The starting design is a 119-residue nanobody set against a largely helical face of its target, an MmcQ/YjbR family DNA-binding protein from Alphaproteobacteria.

Target sequence: MTLDDYNGFCASLPATNHVVQWGGAHVWKVGTKVFAIGGWDQGRQLFVTFKCSDIAYDVLKEQPGLRPAPYLASRGMKWIQRQTSQSMDDGALEDYLRESHRLVALKLTKQARKELGLGAS

Starting design: EVQLVESGGGLVQAGGSLRLFCAASGFTVSNNHLAWLRQAPGKRREWVALIMVQIYTFYAKSVKDRFTISRDNAKNTVSLQMNSLKPEDTAIYFCAKENITPETREISWGQGTQVTVSS

Modelled complex:
């Protein structure tokens, strides 16, 4: 997945916005909350970090090319970083980014979801 | 309400096969991530297989290439095909769905189905 593919996909999700921070990481938010972090290691491989459910975290954290997100795991947060496509190709990553967006949006207040059009029927 | 009913367990010799079924009600399997977990006597419940809404699947290392998770949207069921069974696969097998809302984070399980693999 290229940076353009990552940014294009995250931009396609409802009510998203983008900042570059933390030394050049491409951070995507729904409302005020982060759902995706795109950054690089020394080898120019795009590392994509996303939130997942409890079951998904337990499944994904030990798959080749995936790991508990650095810094976040030590705080007990259930986020996964994809380092390579060995276990999770780009299509599966897009599905987990969509799930991350959904899970993070549930953490917004009811009023914020309404204003962003996320809780409308 | 969400209900899951597992079936298809039994006694089988090592090297044999079984197919487990999970009948779902109160939700559609096509719109949900679903998992199989198992619990051996005296051990913690461990995940076995996960199927995502868009058909992507993941397996525990111990069962990869021997087990296959699938779903049948018309019957609203999830199944687990288990091949090349080993005595260490002996456990109660559970089908699970996460219910995640702004207010709750709950996991729905069935009562389980016993799988016993004899040497």
């Amino acid at each position: 997945m290229t940076l353009d593919d990552y940014n294009g996909f995250c931009a396609s999700l409802p009510a998203t916005n983008h900042v570059v921070q933390w030394g050049g990481a491409h951070v995507w938010k729904v409302g005020t909350k982060v759902f995706a972090i795109g950054g690089w290691d020394q080898g120019r491989q795009l590392f994509v970090t996303f939130k997942c459910s409890d079951i998904a975290y337990d499944v994904l954290k030990e798959q080749p090319g995936l790991r508990p997100a650095p810094y976040l795991a030590s705080r007990g947060m259930k986020w996964i970083q994809r380092q390579t496509s060995q276990s999770m190709d780009d299509g599966a990553l897009e599905d987990y980014l969509r799930e991350s967006h959904r899970l993070v949006a549930l953490k917004l207040t009811k009023q914020a979801r309404k204003e962003l059009g996320l809780g409308a029927s | 309400e969400v209900q899951l009913v597992e079936s298809g367990g039994g006694l089988v010799q090592a090297g044999g096969s079984l197919r487990l079924f999970c009948a779902a009600s109160g939700f559609t399997v096509s719109n949900n991530h679903l998992a199989w977990l198992r619990q051996a006597p005296g051990k913690r419940r461990e995940w076995v297989a996960l199927i995502m809404v868009q058909i992507y699947t993941f397996y525990a290392k111990s069962v990869k290439d021997r087990f296959t998770i699938s779903r049948d949207n018309a019957k609203n069921t999830v199944s687990l095909q288990m091949n090349s069974l080993k005595p260490e696969d002996t456990a109660i097998y559970f089908c699970a769905k996460e219910n995640i809302t702004p207010e709750t984070r709950e996991i729905s399980w069935g009562q389980g189905t016993q799988v016993t693999v004899s040497s």

Residues are numbered sequentially along each chain, not by an antibody scheme. The binder's CDR2 loop lies across target Val59, Leu60 and the helix running from Gly91 through Tyr96, with binder framework residue Trp47 alongside. CDR3 meets target Ser53, Asp54 and Ile55 and extends toward Leu103 and Leu106. All structures here are computed, and every effect comes from comparing modelled interfaces rather than from measurement.

Is the binder predicted to attach better after changing alanine 35 to tyrosine, tyrosine 59 to histidine and glutamate 98 to lysine?

Prediction: No, it attaches far less well. The mutant has no reliable placement on the target. Binder Glu98 normally hydrogen-bonds to target Ser53 and the backbone of Asp54 and Ile55, which lysine probably cannot reproduce, but any of the three replacements could contribute.

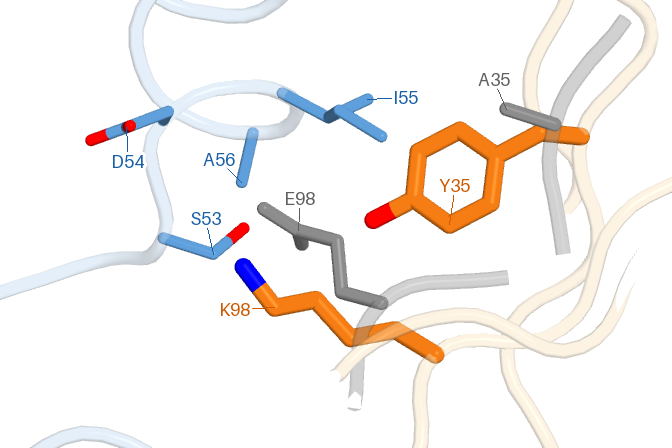
Glutamate 98 to lysine and alanine 35 to tyrosine near target Ser53 through Ala56, with old side chains gray, new ones orange and target residues blue. Dashes in these pictures mark polar contacts in a single prediction; the text counts only contacts that most of the models share.

What does changing histidine 33 to glutamate do to the modelled interaction?

Prediction: It tightens the interaction greatly. In CDR1, histidine only grazes target Glu99, whereas glutamate hydrogen-bonds to target Ser53 and Tyr96. A carboxylate between two hydroxyls seems to more than repay binder Glu98's lost hydrogen bond to that serine. This mutant becomes the current lead.

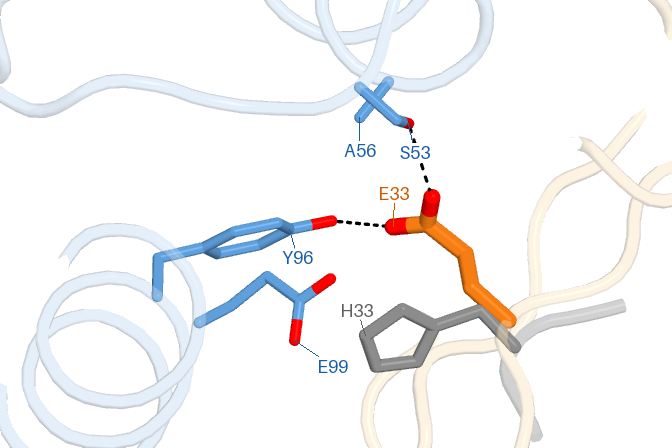
Histidine 33 to glutamate, with target Ser53, Tyr96 and Glu99.

Is the expected effect on affinity of tyrosine 59 to tryptophan with isoleucine 100 to methionine positive, negative or null?

Prediction: Strongly negative. Binder position 59 keeps its backbone hydrogen bond to target Gln63, while Met100 in CDR3 holds target Leu103 but loses Ser53. So small a change in contacts does not explain the drop.

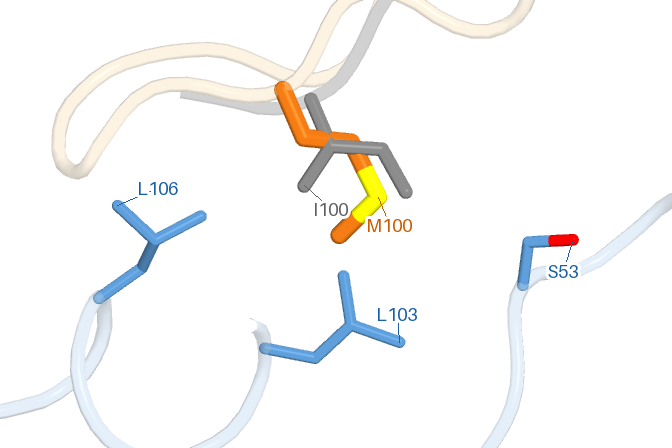
Isoleucine 100 to methionine, with target Ser53, Leu103 and Leu106.

Can you say whether the modelled binder attaches better after changing glutamate 98 to isoleucine?

Prediction: No, it attaches much less well, and its position becomes uncertain. Isoleucine's side chain cannot hydrogen-bond to the backbone of target Asp54 and Ile55. Exposed amides at the start of a helix suit a carboxylate, apparently even with the negative charge of target Asp54 nearby.

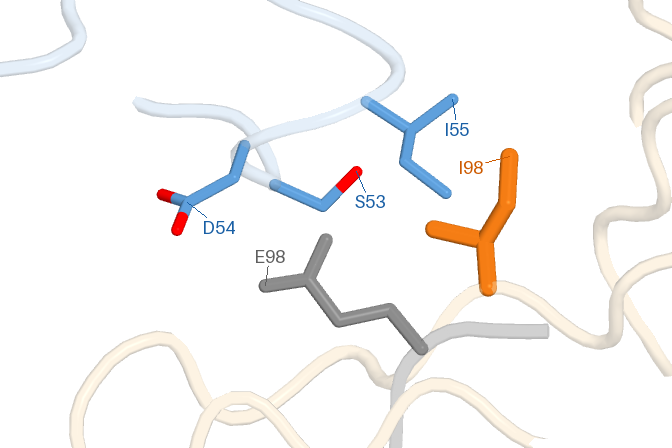
Glutamate 98 to isoleucine, with target Ser53, Asp54 and Ile55.

How does changing tyrosine 56 to asparagine affect the computed interaction?

Prediction: Nothing notable happens; the interaction holds. The CDR2 tyrosine rests on target Gly91, Ala92 and Asp95. Asparagine keeps Ala92 and hydrogen-bonds to Asp95, perhaps offsetting the missing ring and a lost bond between binder Glu33 and target Tyr96. The current lead keeps tyrosine.

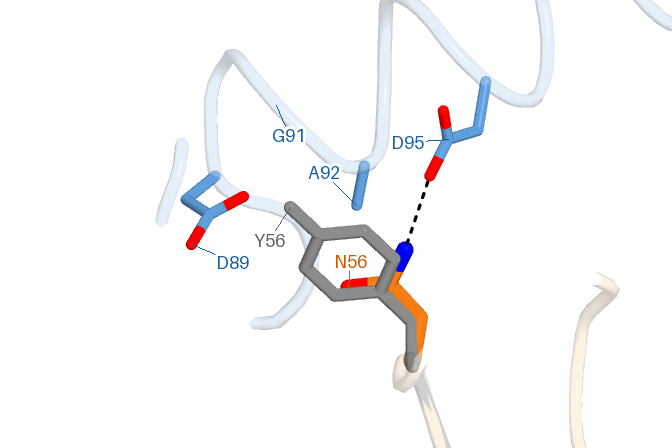
Tyrosine 56 to asparagine, with target Gly91, Ala92 and Asp95.

Do tyrosine 56 to lysine, phenylalanine 58 to leucine and isoleucine 107 to aspartate have a positive, negative or null effect on predicted affinity?

Prediction: Strongly negative. No dependable complex emerges. In the current lead, Phe58 covers target Val59, Leu60, Gln63 and Tyr96, and binder Ile107 leans on target Ile55. Shrinking one hydrophobic side chain and charging the other may both be costly.

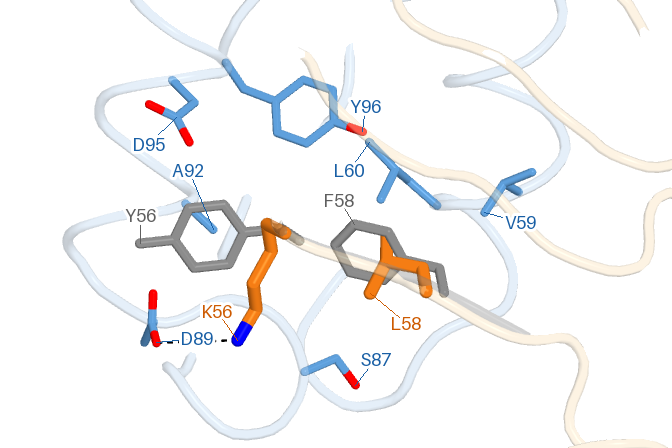
Phenylalanine 58 to leucine and tyrosine 56 to lysine, with target Val59, Leu60, Ala92 and Tyr96.

Is better attachment expected after leucine 50 to isoleucine, tyrosine 56 to lysine and phenylalanine 58 to methionine?

Prediction: No, the binder attaches less well. In CDR2, Ile50 preserves contact with target Ala56 and Val59, and binder Lys56 gains a salt bridge to target Asp89. Binder Met58, however, gives up target Gln63 and Tyr96 while reaching Ser87. The salt bridge apparently cannot make up for the lost aromatic packing.

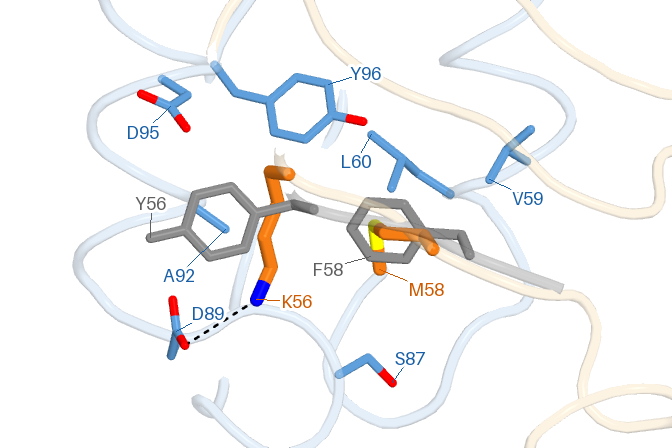
Phenylalanine 58 to methionine and tyrosine 56 to lysine, with target Leu60, Ser87, Asp89 and Tyr96.

What does phenylalanine 58 to isoleucine alone do to the modelled interaction?

Prediction: It loosens the interaction. The ring spans target Val59, Leu60, Gln63 and Tyr96, but isoleucine reaches only Val59. This patch seems to need a broad side chain as well as a hydrophobic one.

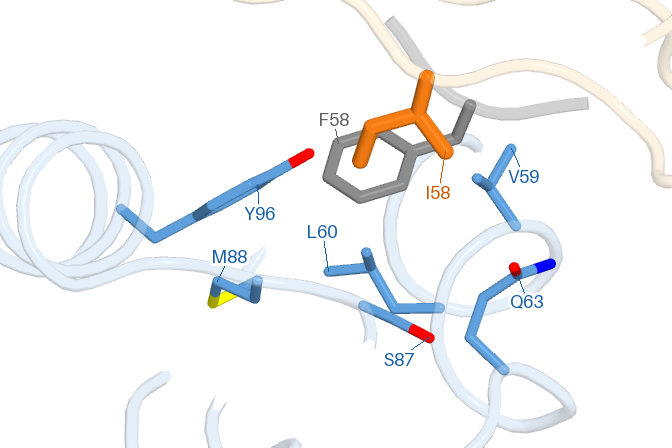
Phenylalanine 58 to isoleucine, with target Val59, Leu60, Gln63 and Tyr96.

Is the effect of glutamate 33 to leucine on computed affinity positive, negative or null?

Prediction: Strongly negative. Leucine forfeits the hydrogen bonds to target Ser53 and Tyr96 and merely brushes the surface. Binder Glu98 regains its bond to the serine, evidently a poor substitute.

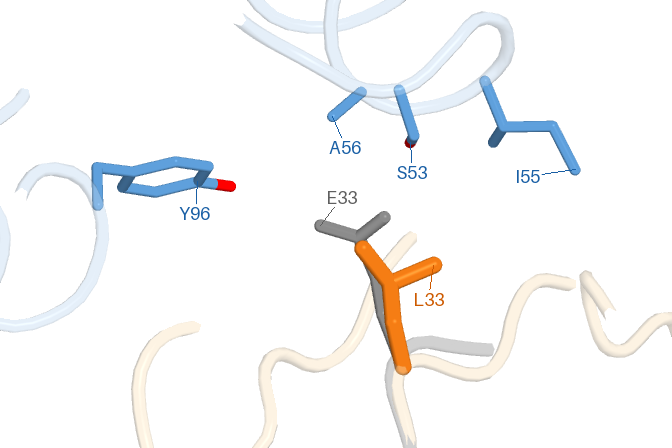
Glutamate 33 to leucine, with target Ser53, Ile55, Ala56 and Tyr96.

Does the modelled binder attach better after leucine 50 to tyrosine, alanine 96 to valine and proline 102 to tryptophan?

Prediction: No, about as before. Binder Tyr50 adds contact with target Ile55 and hydrogen-bonds to target Tyr96, but binder Glu33 loses that partner. In CDR3, Val96 stays marginal and Trp102 trades target Leu106 for Lys110 and Arg113. Gains and losses appear to cancel, and the current lead stands.

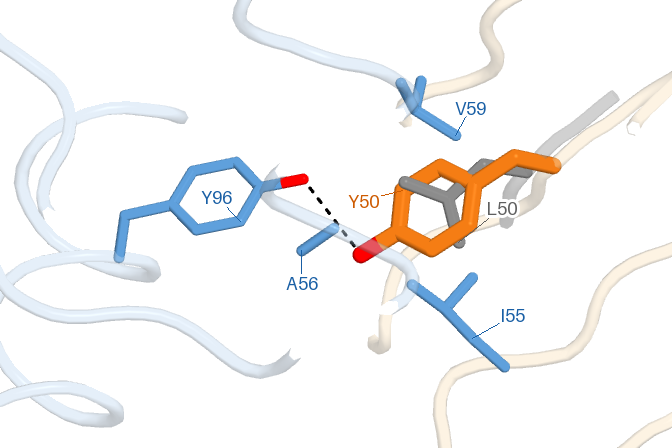
Leucine 50 to tyrosine, with target Ile55, Ala56, Val59 and Tyr96.

What happens to the predicted interaction with glutamate 33 to aspartate and alanine 96 to arginine?

Prediction: It loosens greatly, with no convincing bound arrangement. Aspartate may be too short to link target Ser53 and Tyr96, or arginine may bring an unwelcome charge near target Ile55. This mutant cannot separate the two.

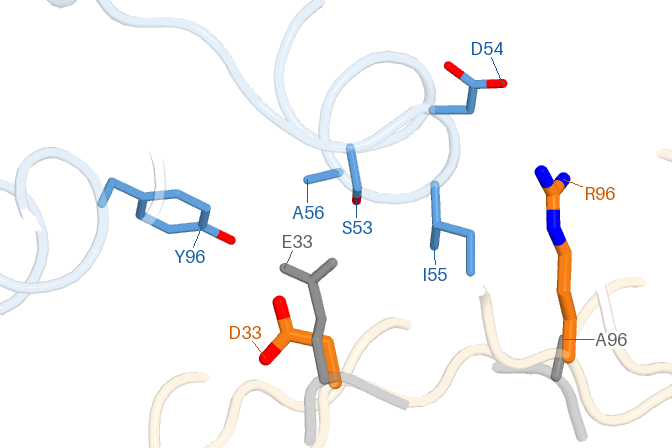
Glutamate 33 to aspartate and alanine 96 to arginine, with target Ser53, Ile55 and Tyr96.

Is the expected effect on affinity of methionine 52 to serine with glutamate 98 to aspartate positive, negative or null?

Prediction: Strongly positive. In CDR2, serine hydrogen-bonds to target Asp95, which methionine only lay against, and still touches target Tyr96. Binder Asp98 retains the bonds to the target backbone and adds one to target Ser53. Binder Leu50 also reaches target Leu60, and the backbone of binder Gln54 bonds to target Asp95, suggesting a closer fit. Both replacements enter the current lead, their separate shares unknown.

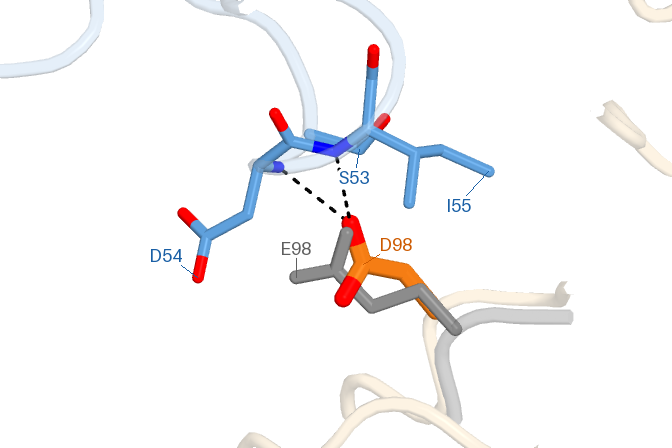
Glutamate 98 to aspartate, with target Ser53, Asp54 and Ile55.

Is the binder predicted to attach better after isoleucine 55 to glycine, alanine 96 to leucine and aspartate 98 to glutamate?

Prediction: Yes, it attaches better. Binder positions 55 and 96 still only skim target Asp95 and Ile55, respectively. Restored Glu98 keeps the backbone bonds and exchanges the hydrogen bond to target Ser53 for packing against Asp54. These contacts do not account for the gain, but all three replacements are carried forward.

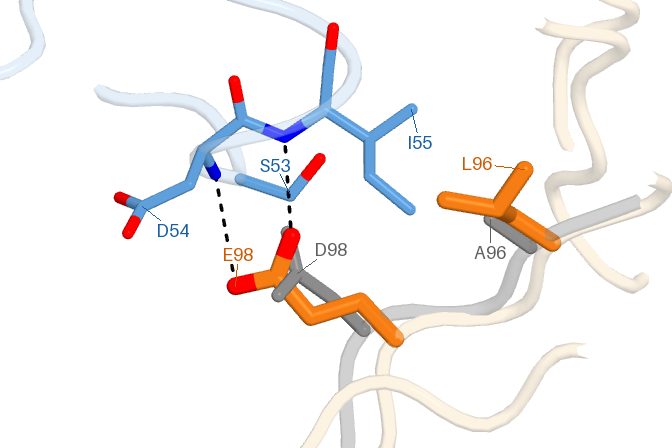
Aspartate 98 to glutamate and alanine 96 to leucine, with target Ser53, Asp54 and Ile55.

What does isoleucine 100 to methionine alone do to the computed interaction?

Prediction: Nothing notable; the interaction holds. Methionine retains target Leu103 while losing Ser53 and Leu106, and is not adopted. This casts suspicion on binder Trp59 in the earlier pairing, although the current lead has since changed.

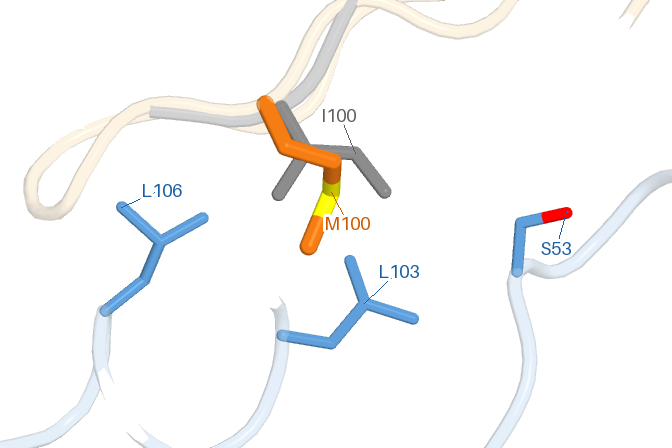
Isoleucine 100 to methionine, with target Ser53, Leu103 and Leu106.

Are tyrosine 56 to proline and phenylalanine 58 to isoleucine together positive, negative or null for predicted affinity?

Prediction: Strongly negative. Proline loses target Gly91, isoleucine loses target Met88 and Tyr96, and hydrogen bonds from binder Glu33 to target Tyr96 and binder Trp47 to target Asp58 disappear. Isoleucine here is already unfavorable alone, and proline may also distort CDR2.

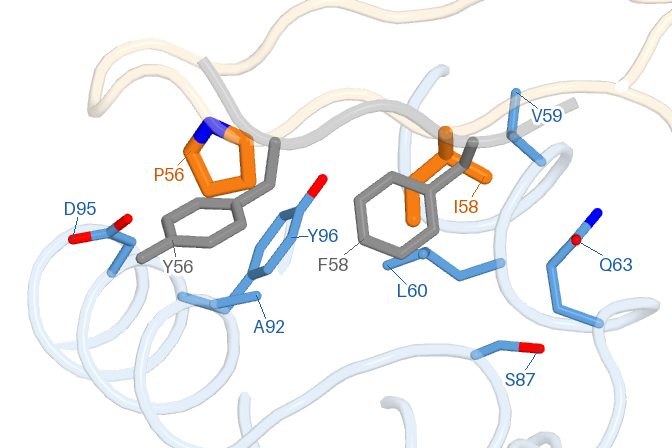
Phenylalanine 58 to isoleucine and tyrosine 56 to proline, with target Leu60, Gln63, Ala92 and Tyr96.

Can you say whether modelled attachment improves with leucine 50 to glutamate, serine 52 to phenylalanine and glycine 55 to asparagine?

Prediction: No, it becomes far weaker. Glutamate bonds to target Tyr96, which binder Glu33 loses, and abandons target Ala56 and Leu60. Phenylalanine reaches target Glu99 but sacrifices the hydrogen bond to Asp95, while asparagine makes no lasting contact. Charge on a hydrophobic patch and added bulk are both plausible causes.

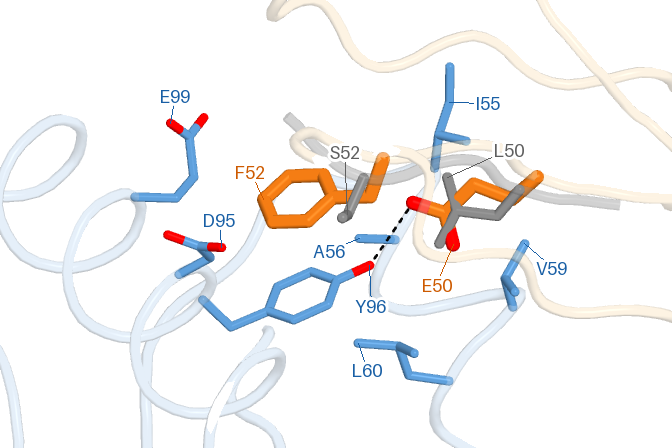
Leucine 50 to glutamate and serine 52 to phenylalanine, with target Val59, Leu60, Asp95 and Tyr96.

What do leucine 50 to isoleucine, leucine 96 to aspartate and isoleucine 100 to leucine do to the predicted interaction?

Prediction: They loosen it greatly. Binder Ile50 swaps target Leu60 for Ile55, binder Leu100 has no consistent partner, and binder Glu98 loses its bond to the backbone of target Asp54. The new aspartate hardly meets the target, but its charge might unsettle CDR3.

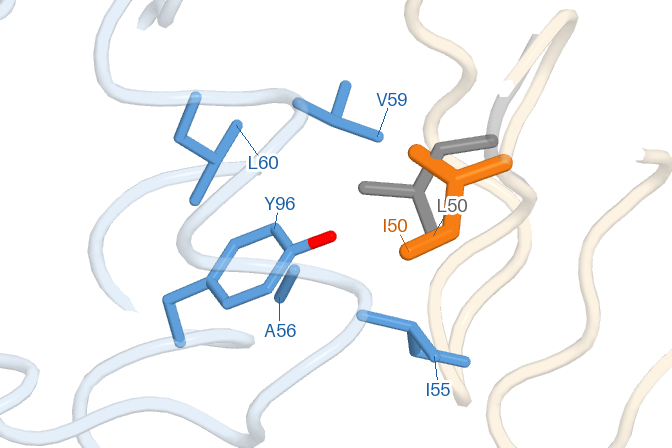
Leucine 50 to isoleucine, with target Ile55, Ala56, Val59 and Leu60.

Is the effect on computed affinity of leucine 50 to lysine, glycine 55 to asparagine and leucine 96 to tyrosine positive, negative or null?

Prediction: Strongly negative. The mutant cannot be placed with confidence. Lysine would put a charge where leucine nestles against target Ala56, Val59 and Leu60, a likely mismatch, though the other replacements may matter too.

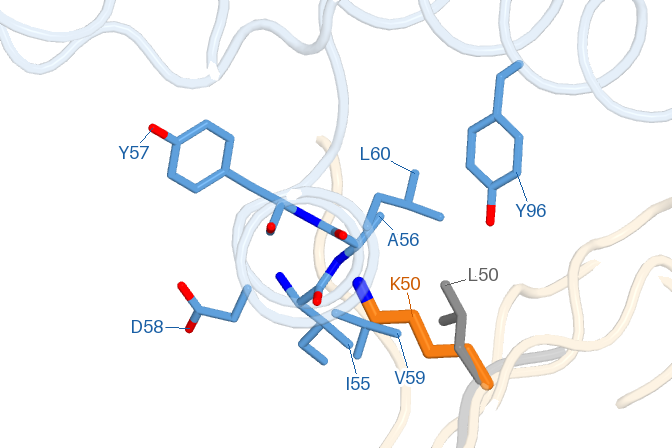
Leucine 50 to lysine, overlaid on the earlier design's pose, with target Ala56, Val59 and Leu60.

Is the binder expected to attach better after glutamate 33 to tyrosine, lysine 97 to leucine and glutamate 98 to isoleucine?

Prediction: No, it attaches far less well and finds no settled position. Binder Lys97 has little contact to lose, but both carboxylates around target Ser53 are gone. The result agrees with the large predicted losses when either glutamate alone becomes hydrophobic.

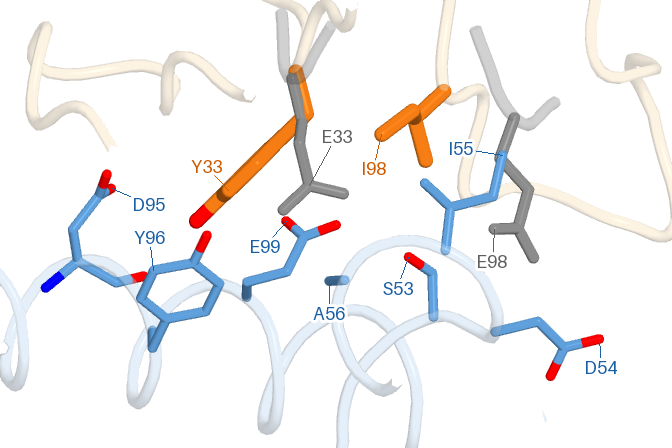
Glutamate 98 to isoleucine and glutamate 33 to tyrosine, with target Ser53, Asp54, Ile55 and Tyr96.

The best design of the series is predicted to bind far better than the start, with a confidently modelled interface. It carries histidine 33 to glutamate, methionine 52 to serine, isoleucine 55 to glycine and alanine 96 to leucine.

Final design: EVQLVESGGGLVQAGGSLRLFCAASGFTVSNNELAWLRQAPGKRREWVALISVQGYTFYAKSVKDRFTISRDNAKNTVSLQMNSLKPEDTAIYFCLKENITPETREISWGQGTQVTVSS

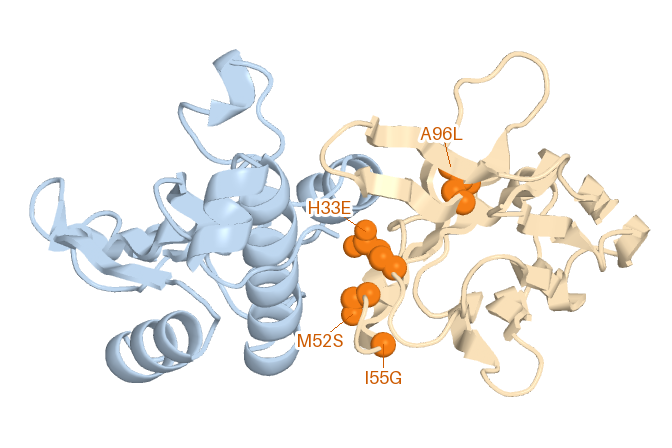
The whole final complex, target pale blue and binder pale orange, with side chains that differ from the start as orange spheres.

Against this target, the predictions favor two acidic anchors on the binder. Glutamate at 33 links target Ser53 and Tyr96, and glutamate or aspartate at 98 bonds to the backbone of target Asp54 and Ile55. Beside these, they favor hydrophobic cover for target Val59 and Leu60, from phenylalanine at binder position 58 and an uncharged residue such as leucine at 50. Small, polar Ser52 appears to suit target Asp95, although it, like binder Gly55 and Leu96, is only assessed alongside other replacements. Binder Trp47 and Ile107 lie against target Ile55, and binder Arg105 pairs with target Asp54, but their individual worth is untested.

Binder positions 56, 100 and 102 seem to allow some variation. The predictions argue against making either acidic anchor hydrophobic or removing the ring at 58. Less certainly, because the evidence comes from combined replacements, they also disfavor charge at binder positions 50, 96 or 107, proline at 56 and tryptophan at 59.